Student: The target is the DUF4258 domain-containing protein from Thiocapsa imhoffii: MRDCKIRPPFSLSCRRGADSLSRASEASGSGLAMDFILTDHANKRCLKRRIQVDWIRQALQHPARIESDAEDDSLVHVLYPVPERVFRILRVIYNETVDPVSIVTAYFDDEVTDL

The starting antibody Fv, numbered sequentially along each chain, is: VH: QVQLQESGPGLVKPSQTLSLTCTVSGGSISSEDYDWSWIRQPPGKGLEWIGVILYLGPTKYSPSLKSRVSISWDTSKNQFSLKLSSVTPADTAVYYCARDNTEILGVALDYWGQGTMVTVSS VL: QSALTQPPSVSGTPGQSVTISCAGANNDVGYLEYVSWYQQLPGTAPKLMIYKVSERPSGIPDRFSGSKSGNTASLTISGLQAEDEADYYCASLDDLDAVVFGTGTKLTVL

This is the structural model for those sequences.
């Protein structure tokens, strides 16, 4: 199995195709590729559910799983086990078609058991 | 003015599925500002939270009811619904639907339905 | 997981102040950070009286006040009136973001 390095902000090097791997390698620099914003809804949910923005950053940089949204091709789901919450699975949903990417919502998905 | 109204059968036989619907008027159920909850209260007892359906999120359920409960919505009818399977007389209660205001940190159930009594009896 | 413990009943006379406590079973101050309070008059649905520990919704008299100290939240009703006779419930989110209600307190106005 090849080494799968998660490159900030949102390239997954284990995705299909050389283009995805290329982008992950080239994104080693800093700057705009690491930026994201929260929608007003996402910000309210994070405050209400005590989700730290750093956990969202970690999920985007080091996703344990990446899924497509079933209804909206612009949305991507990333799953990240949060050590500070006894490895509860944080699901972050973001719009990948804008720069900086826009976090639409985040929540702990306690139904996910196969990470 | 937002209003919530519960509807469904008042009498359900043991082992059947209790099915209730909450109709929302004066506002949209598909608003990022709100989540939608079911709560029940057995006669003479306290309030028991059943679960919530989150805007752009999952449903969450009380651990004690999770194996028997589902909450869903129908945005075209501006409604959300409760199903509780395998009911027993212990499920006899007044059932409330309520709106949780996400503009407010913590839990803030700012509008409630009037409640509907459901009796589980042979 | 844990119920919020309230006294089963409290009483007072008109014009006095009464305080209803709401305590978490775990010593987790964050657990009660955003407590809310509900009044339930006989035969009616609960009504939101206090949110975020101490904030009043529009239309709630300022004689209803909330506070928190340690792992205990409190609802204080000053200038007690006959119409305050009701059941009172606190609520908060637990560590898994489920709603937990208190056990309920019956307030009697003597």
């Amino acid at each position: 199995m090849r080494d799968c390095k998660i490159r900030p902000p949102f390239s997954l090097s284990c995705r299909r195709g050389a283009d995805s791997l290329s982008r992950a390698s080239e994104a080693s620099g800093s700057g705009l590729a690491m930026d994201f914003i929260l929608t007003d809804h996402a910000n309210k949910r994070c405050l209400k559910r005590r989700i730290q923005v750093d956990w969202i950053r970690q999920a985007l940089q080091h996703p344990a799983r990446i899924e497509s949204d079933a209804e909206d091709d612009s949305l991507v789901h990333v799953l990240y086990p949060v050590p500070e919450r006894v490895f509860r699975i944080l699901r972050v949903i973001y719009n990948e078609t804008v720069d900086p990417v826009s976090i639409v919502t985040a929540y702990f998905d306690d139904e996910v058991t196969d990470l | 003015q937002v209003q919530l109204q519960e509807s469904g059968p008042g009498l359900v036989k043991p082992s059947q599925t209790l099915s209730l619907t909450c109709t929302v008027s004066g506002g949209s159920i598909s608003s990022e500002d709100y989540d939608w909850s079911w709560i029940r209260q057995p006669p003479g007892k306290g309030l028991e939270w059943i679960g919530v359906i989150l805007y752009l999120g999952p449903t969450k359920y009380s651990p004690s009811l999770k194996s028997r409960v589902s909450i869903s919505w129908d945005t075209s009818k501006n409604q959300f619904s409760l199903k509780l399977s395998s009911v027993t007389p212990a499920d006899t209660a007044v059932y409330y639907c309520a709106r949780d205001n996400t503009e407010i940190l913590g839990v803030a159930l700012d509008y409630w339905g009037q409640g509907t009594m459901v009796t589980v009896s042979s | 997981q844990s119920a919020l413990t309230q006294p089963p009943s409290v009483s007072g006379t008109p014009g006095q102040s009464v305080t209803i406590s709401c305590a978490g079973a775990n010593n987790d101050v964050g657990y009660l950070e955003y407590v809310s309070w509900y009044q339930q008059l006989p035969g009616t649905a609960p009504k939101l009286m206090i949110y975020k520990v101490s904030e009043r919704p529009s239309g709630i008299p300022d004689r209803f006040s909330g506070s928190k100290s340690g792992n205990t939240a409190s609802l204080t009703i000053s200038g007690l009136q006959a119409e305050d006779e009701a059941d009172y419930y606190c609520a908060s989110l637990d560590d898994l973001d489920a709603v937990v209600f208190g056990t309920g307190t019956k307030l009697t106005v003597l």

Tutor: None of these binders has been made or tested, so every structure and binding effect is a prediction.

Student: The first candidate is VH L105E, in CDR-H3, where the leucine rests against target Leu47. What happens?

Tutor: It is predicted to bind much more tightly and becomes the incumbent. The glutamate still rests on Leu47, and VH Leu54 gains contact with target Tyr107. Negative charge may suit this lysine- and arginine-rich helix, though no new salt bridge appears.

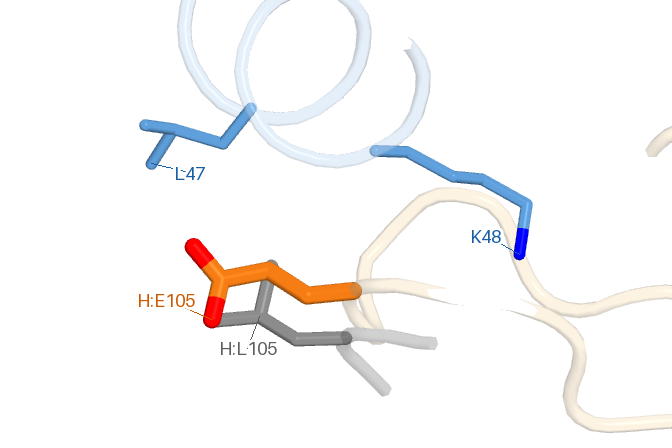
VH L105E beside target Leu47 and Lys48, with the old side chain gray, the new one orange and the target's residues blue. In every panel, a dashed line is a polar contact in that particular model; a bond that most other predictions lack is treated as absent in the text.

Student: What about VH Y34F, in CDR-H1? The tyrosine only grazes target Arg45.

Tutor: That swap is predicted to destabilize the complex, so the incumbent stays. Phenylalanine makes no lasting target contact, and VL Leu93 comes off target Arg50. The contacts don't explain why the hydroxyl matters.

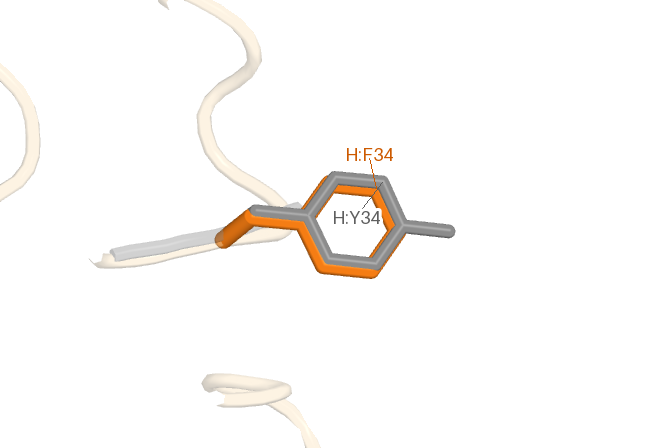
VH Y34F, with the old binder overlaid on the new pose and no target residue near enough to draw.

Student: VH Gly106, in CDR-H3, hydrogen-bonds through its backbone to target Lys48. How does G106W fare?

Tutor: It is predicted to bind far more weakly and is dropped. Tryptophan lies against target Lys48 and Arg49, but the backbone bonds to Lys48 from VH positions 101, 104 and 106 disappear. Its bulk probably distorts the loop that cradles this lysine.

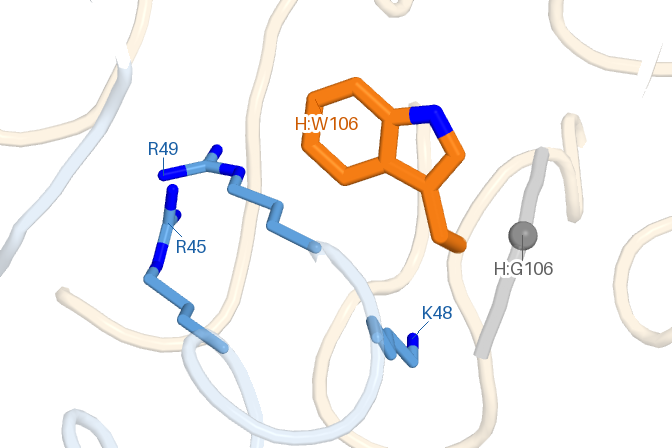
VH G106W near target Arg45, Lys48 and Arg49, with the old binder overlaid on the new pose.

Student: Next is VH Y55L/VL D97S. The CDR-H2 tyrosine leans on target Arg45, and the CDR-L3 aspartate forms salt bridges with target Arg50 and Arg88.

Tutor: Together they are predicted to destabilize the complex severely, and neither is kept. There is no reliable pose to read contacts from. Losing the salt bridges is a plausible cause, but this candidate cannot separate the swaps.

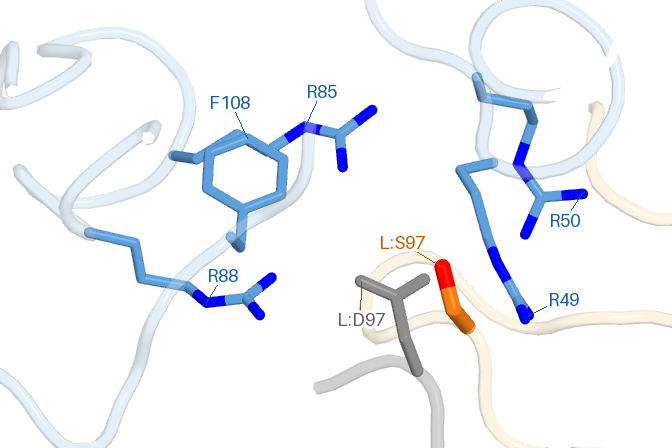
VL D97S among target Arg49, Arg50, Arg85, Arg88 and Phe108.

Student: And VH Y55D alone, replacing that ring on target Arg45 with an acid?

Tutor: The incumbent holds, as this candidate is predicted to bind more weakly. Aspartate just brushes target Ile6, His41 and Arg45, and VH Asp35 loses its salt bridge to target Arg49. The position may need more nonpolar bulk than aspartate offers.

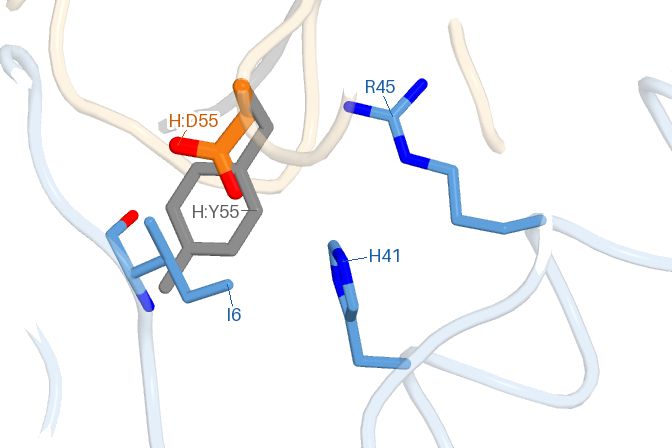
VH Y55D near target Ile6, His41 and Arg45, with the old binder overlaid on the new pose.

Student: Consider VH D35G/VL Y31D. The CDR-H1 aspartate pairs with target Arg45 and Arg49, while the CDR-L1 tyrosine hardly reaches target Arg50.

Tutor: This pair is predicted to bind much more weakly and is set aside. No trustworthy pose emerges. I suspect the loss of the aspartate's salt bridges, but either swap could contribute.

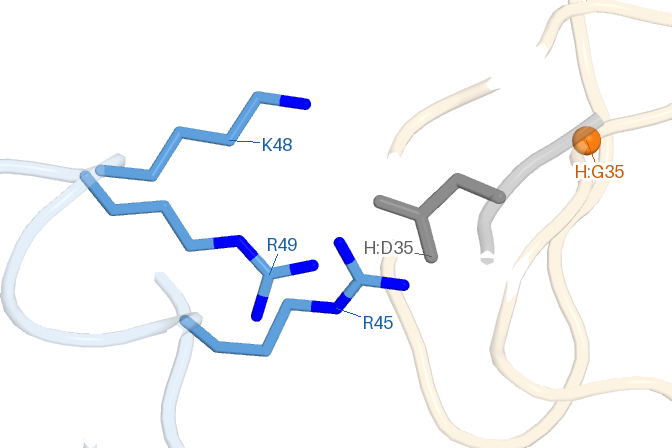
VH D35G with target Arg45, Lys48 and Arg49.

Student: VL Leu93, in CDR-L3, sits against target Arg50. What does L93D do?

Tutor: It is predicted to destabilize the complex, so leucine stays. The aspartate only skims target Lys48. Salt bridges form elsewhere, including VL Glu33 with Arg50, but VH Asp35 loses target Arg49. Leucine's nonpolar surface may serve better here than another charge.

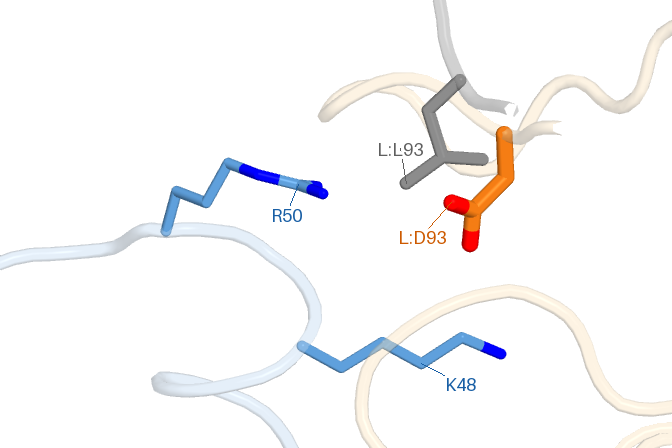
VL L93D near target Lys48 and Arg50.

Student: Then comes VH T102I, in CDR-H3. The threonine contacts target Arg45 and Lys48.

Tutor: This one is predicted to stabilize the complex and is the new incumbent. Isoleucine nestles against target His41, Lys44 and Lys48. VH Asp33 trades a hydrogen bond to His41 for a salt bridge with Lys44, though VH Asp35 lets go of target Arg49. The larger nonpolar group likely fits the histidine ring and the lysines' hydrocarbon stems.

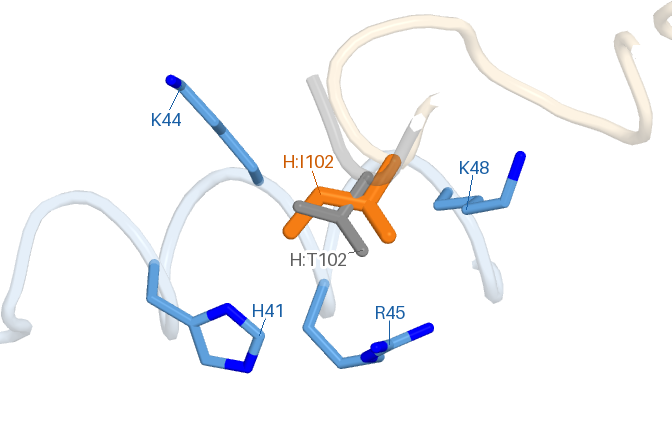
VH T102I among target His41, Lys44, Arg45 and Lys48.

Student: How about VH P58N, where the CDR-H2 proline lies against target Tyr107?

Tutor: It is predicted to bind more weakly and is not adopted. Asparagine touches the same tyrosine, so the contacts offer no clear reason.

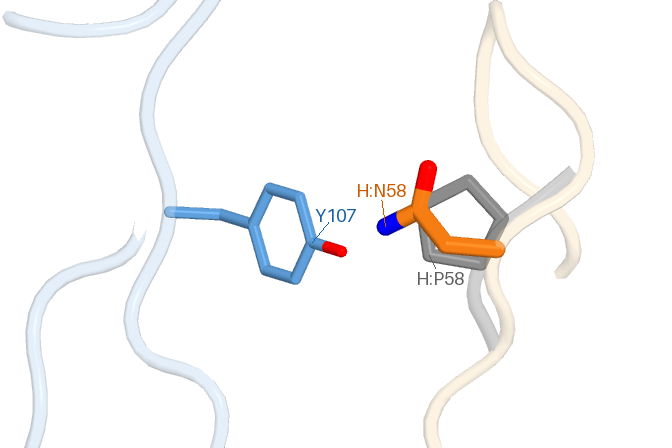
VH P58N beside target Tyr107.

Student: Now VH L54E/P58N. The CDR-H2 leucine is only just in reach of target Arg45 and Arg49, and the proline is on target Tyr107 as before.

Tutor: The pair is predicted to bind more tightly, and both swaps enter the incumbent. Glu54 lies along Arg45 and forms salt bridges with both arginines, VH Asp35 regains Arg49, and Asn58 stays on Tyr107. Since P58N alone was unfavorable, the glutamate probably drives the gain by complementing those positive charges.

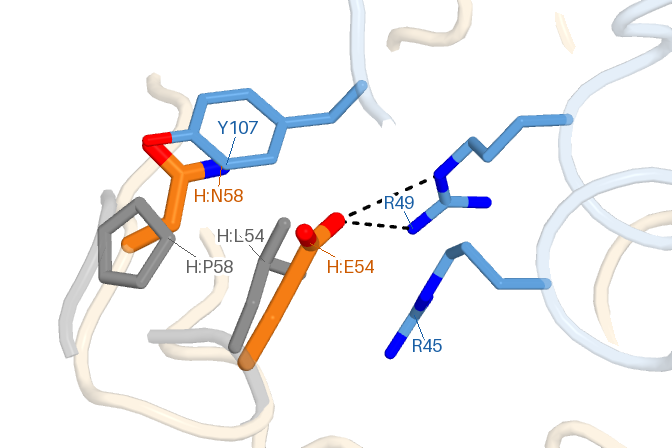
VH L54E/P58N with target Arg45, Arg49 and Tyr107.

Student: What of VH Y55L by itself? In this incumbent the tyrosine rests on target His41.

Tutor: Predicted binding is essentially unchanged, and the tyrosine is retained. Leucine also rests on His41, while VH Leu56 picks up target Leu75 and Ile93. Nonpolar bulk seems sufficient. That points toward VL D97S in the earlier pairing, although the background has since changed.

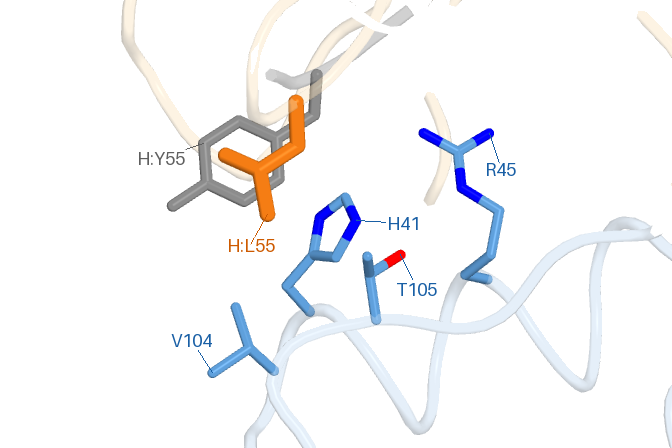
VH Y55L near target His41, Arg45, Val104 and Thr105.

Student: VH Ile102 now presses on target His41 and Lys44. What happens with I102P?

Tutor: Proline is predicted to destabilize the complex greatly, so isoleucine remains. The contact shifts to target Arg45, and VH Asp33 loses its salt bridge with Lys44. Proline probably cannot fill the same space, and it may constrain the loop.

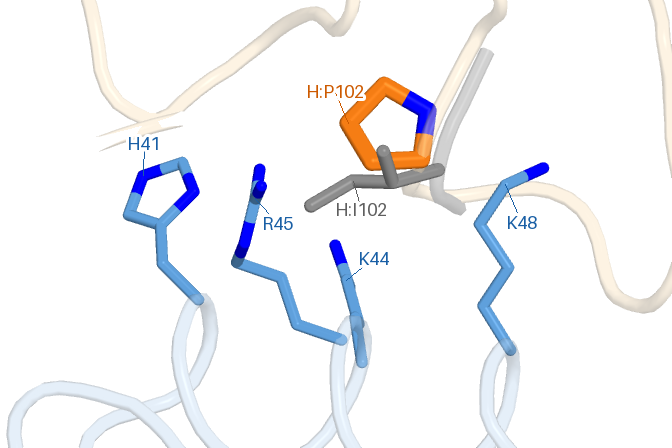
VH I102P among target His41, Lys44, Arg45 and Lys48.

Student: And VL D97Y? The aspartate touches target Arg49 and pairs with target Arg50 and Arg88.

Tutor: This candidate is predicted to bind far more weakly and is discarded. Tyrosine contacts target Arg49, Arg50 and Phe108 and hydrogen-bonds to the backbone of Arg49 and Arg50. But the aspartate's salt bridges are gone, as are those from VH Asp35 to Arg49 and VH Glu54 to target Arg45. Added packing apparently cannot replace the charge.

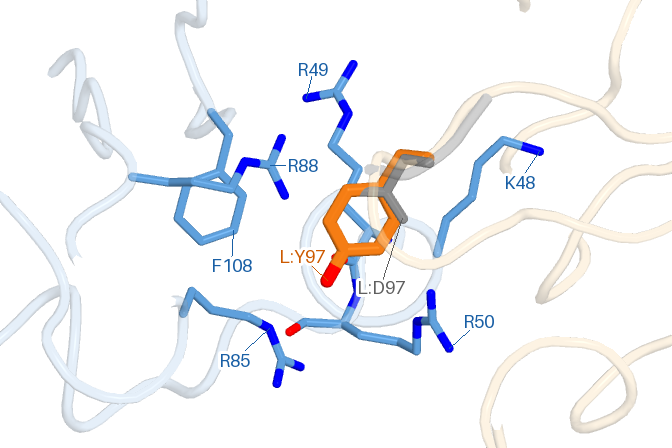
VL D97Y among target Arg49, Arg50, Arg88 and Phe108.

Student: What about VH I102E, putting an acid where isoleucine meets target His41 and Lys44?

Tutor: The swap is predicted to destabilize the complex sharply, and the incumbent stands. Glutamate lies against target Arg45 and Lys48 without a salt bridge, and VH Asp33 again loses Lys44. Despite its basic surroundings, this spot seems to favor nonpolar packing.

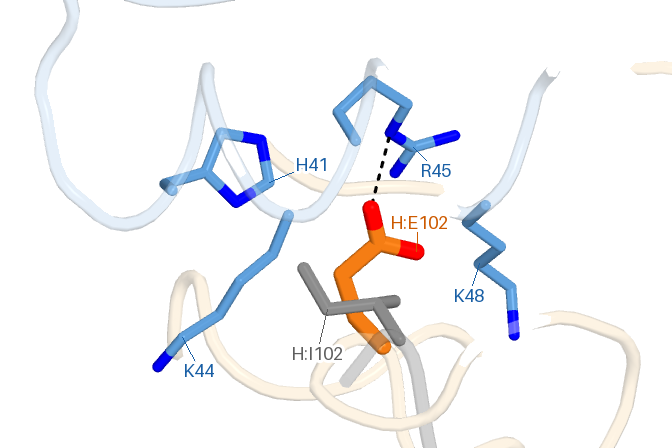
VH I102E among target His41, Lys44, Arg45 and Lys48.

Student: Take VL Y31P/D95E. The tyrosine grazes target Arg50, and the CDR-L3 aspartate makes backbone hydrogen bonds to target Arg85 and Arg88.

Tutor: It is predicted to bind about as tightly as the incumbent, which stays. Proline has no persistent target contact, and glutamate keeps the backbone bond to Arg85 but not Arg88. Perhaps neither original side chain contributes much, though opposing effects could cancel.

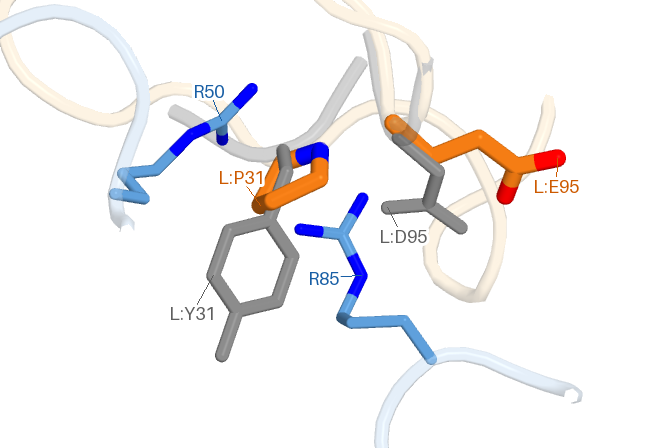
VL Y31P/D95E with target Arg50 and Arg85.

Student: How does VL L93A do? The leucine now only lightly touches target Lys48, Arg49 and Arg50.

Tutor: It is predicted to bind more weakly and is not carried forward. Alanine brushes only Arg50, and both VH Asp33 and VH Ile102 lose target Lys44. Together with L93D, this suggests leucine's bulk helps position the neighboring loops.

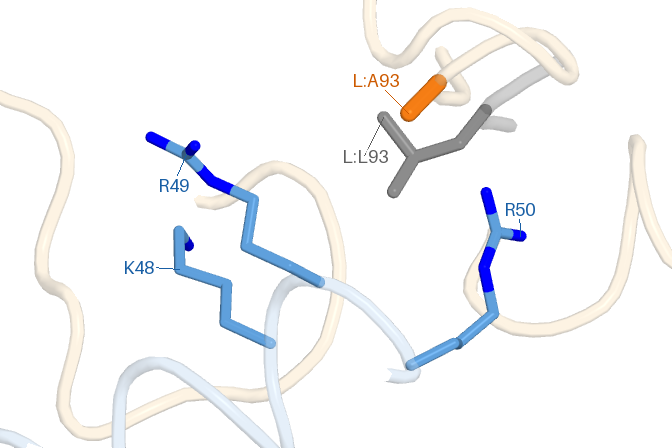
VL L93A near target Lys48, Arg49 and Arg50.

Student: And VH L56I? That CDR-H2 leucine skims target Val104 and Thr105.

Tutor: Isoleucine is predicted to destabilize the complex, so the incumbent remains. It makes faint contact with target Ile93 and Thr105, while VH Asp33 loses its salt bridge to target Lys44. Branching nearer the backbone might shift the loop, but the contacts leave the cause unclear.

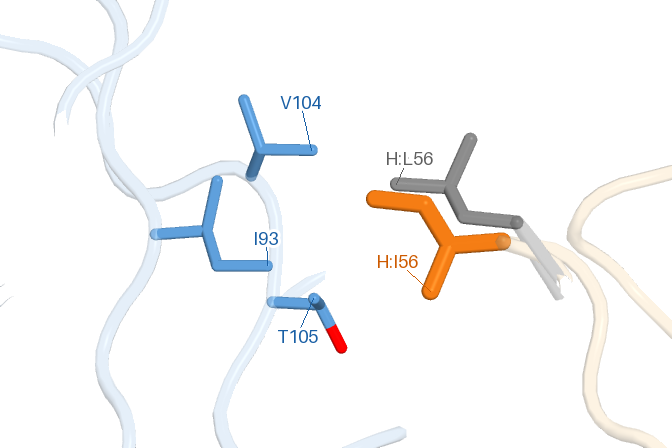
VH L56I near target Ile93, Val104 and Thr105.

Student: Which design is best overall?

Tutor: The one carrying VH L54E/P58N/T102I/L105E, which is predicted to bind much more tightly than the start, with a confidently modelled interface. Its sequence is: VH: QVQLQESGPGLVKPSQTLSLTCTVSGGSISSEDYDWSWIRQPPGKGLEWIGVIEYLGNTKYSPSLKSRVSISWDTSKNQFSLKLSSVTPADTAVYYCARDNIEIEGVALDYWGQGTMVTVSS VL: QSALTQPPSVSGTPGQSVTISCAGANNDVGYLEYVSWYQQLPGTAPKLMIYKVSERPSGIPDRFSGSKSGNTASLTISGLQAEDEADYYCASLDDLDAVVFGTGTKLTVL

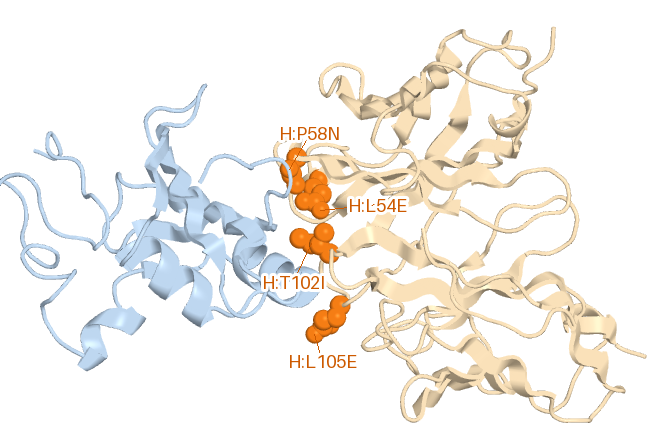
The whole final complex, with the target pale blue, the binder pale orange and the side chains that differ from the start as orange spheres.

Student: So what does this target want from a binder?

Tutor: The predictions favor acids placed to meet its basic residues: VH Asp35 and Glu54 for target Arg45 and Arg49, VH Asp33 and Glu103 for target Lys44, VH Asp100 for target Lys48, and VL Asp97 for target Arg50 and Arg88. Glutamate is also favored at VH 105, beside target Leu47. In the other direction, VH Lys60 and Lys66 pair with target Asp110 and Glu111.

Between the charges, they favor nonpolar packing: isoleucine at VH 102 and tyrosine or leucine at VH 55, both against target His41, and leucine at VL 93 and VH 56. VH Tyr34 is best kept, as is VH Gly106, which seems to let the CDR-H3 backbone hold target Lys48.

They disfavor bulk at VH 106, proline at VH 102 and removing the charge at VL 97. Nor does an acid help everywhere on this positive surface: at VH 55, VH 102 and VL 93, it is predicted to weaken binding.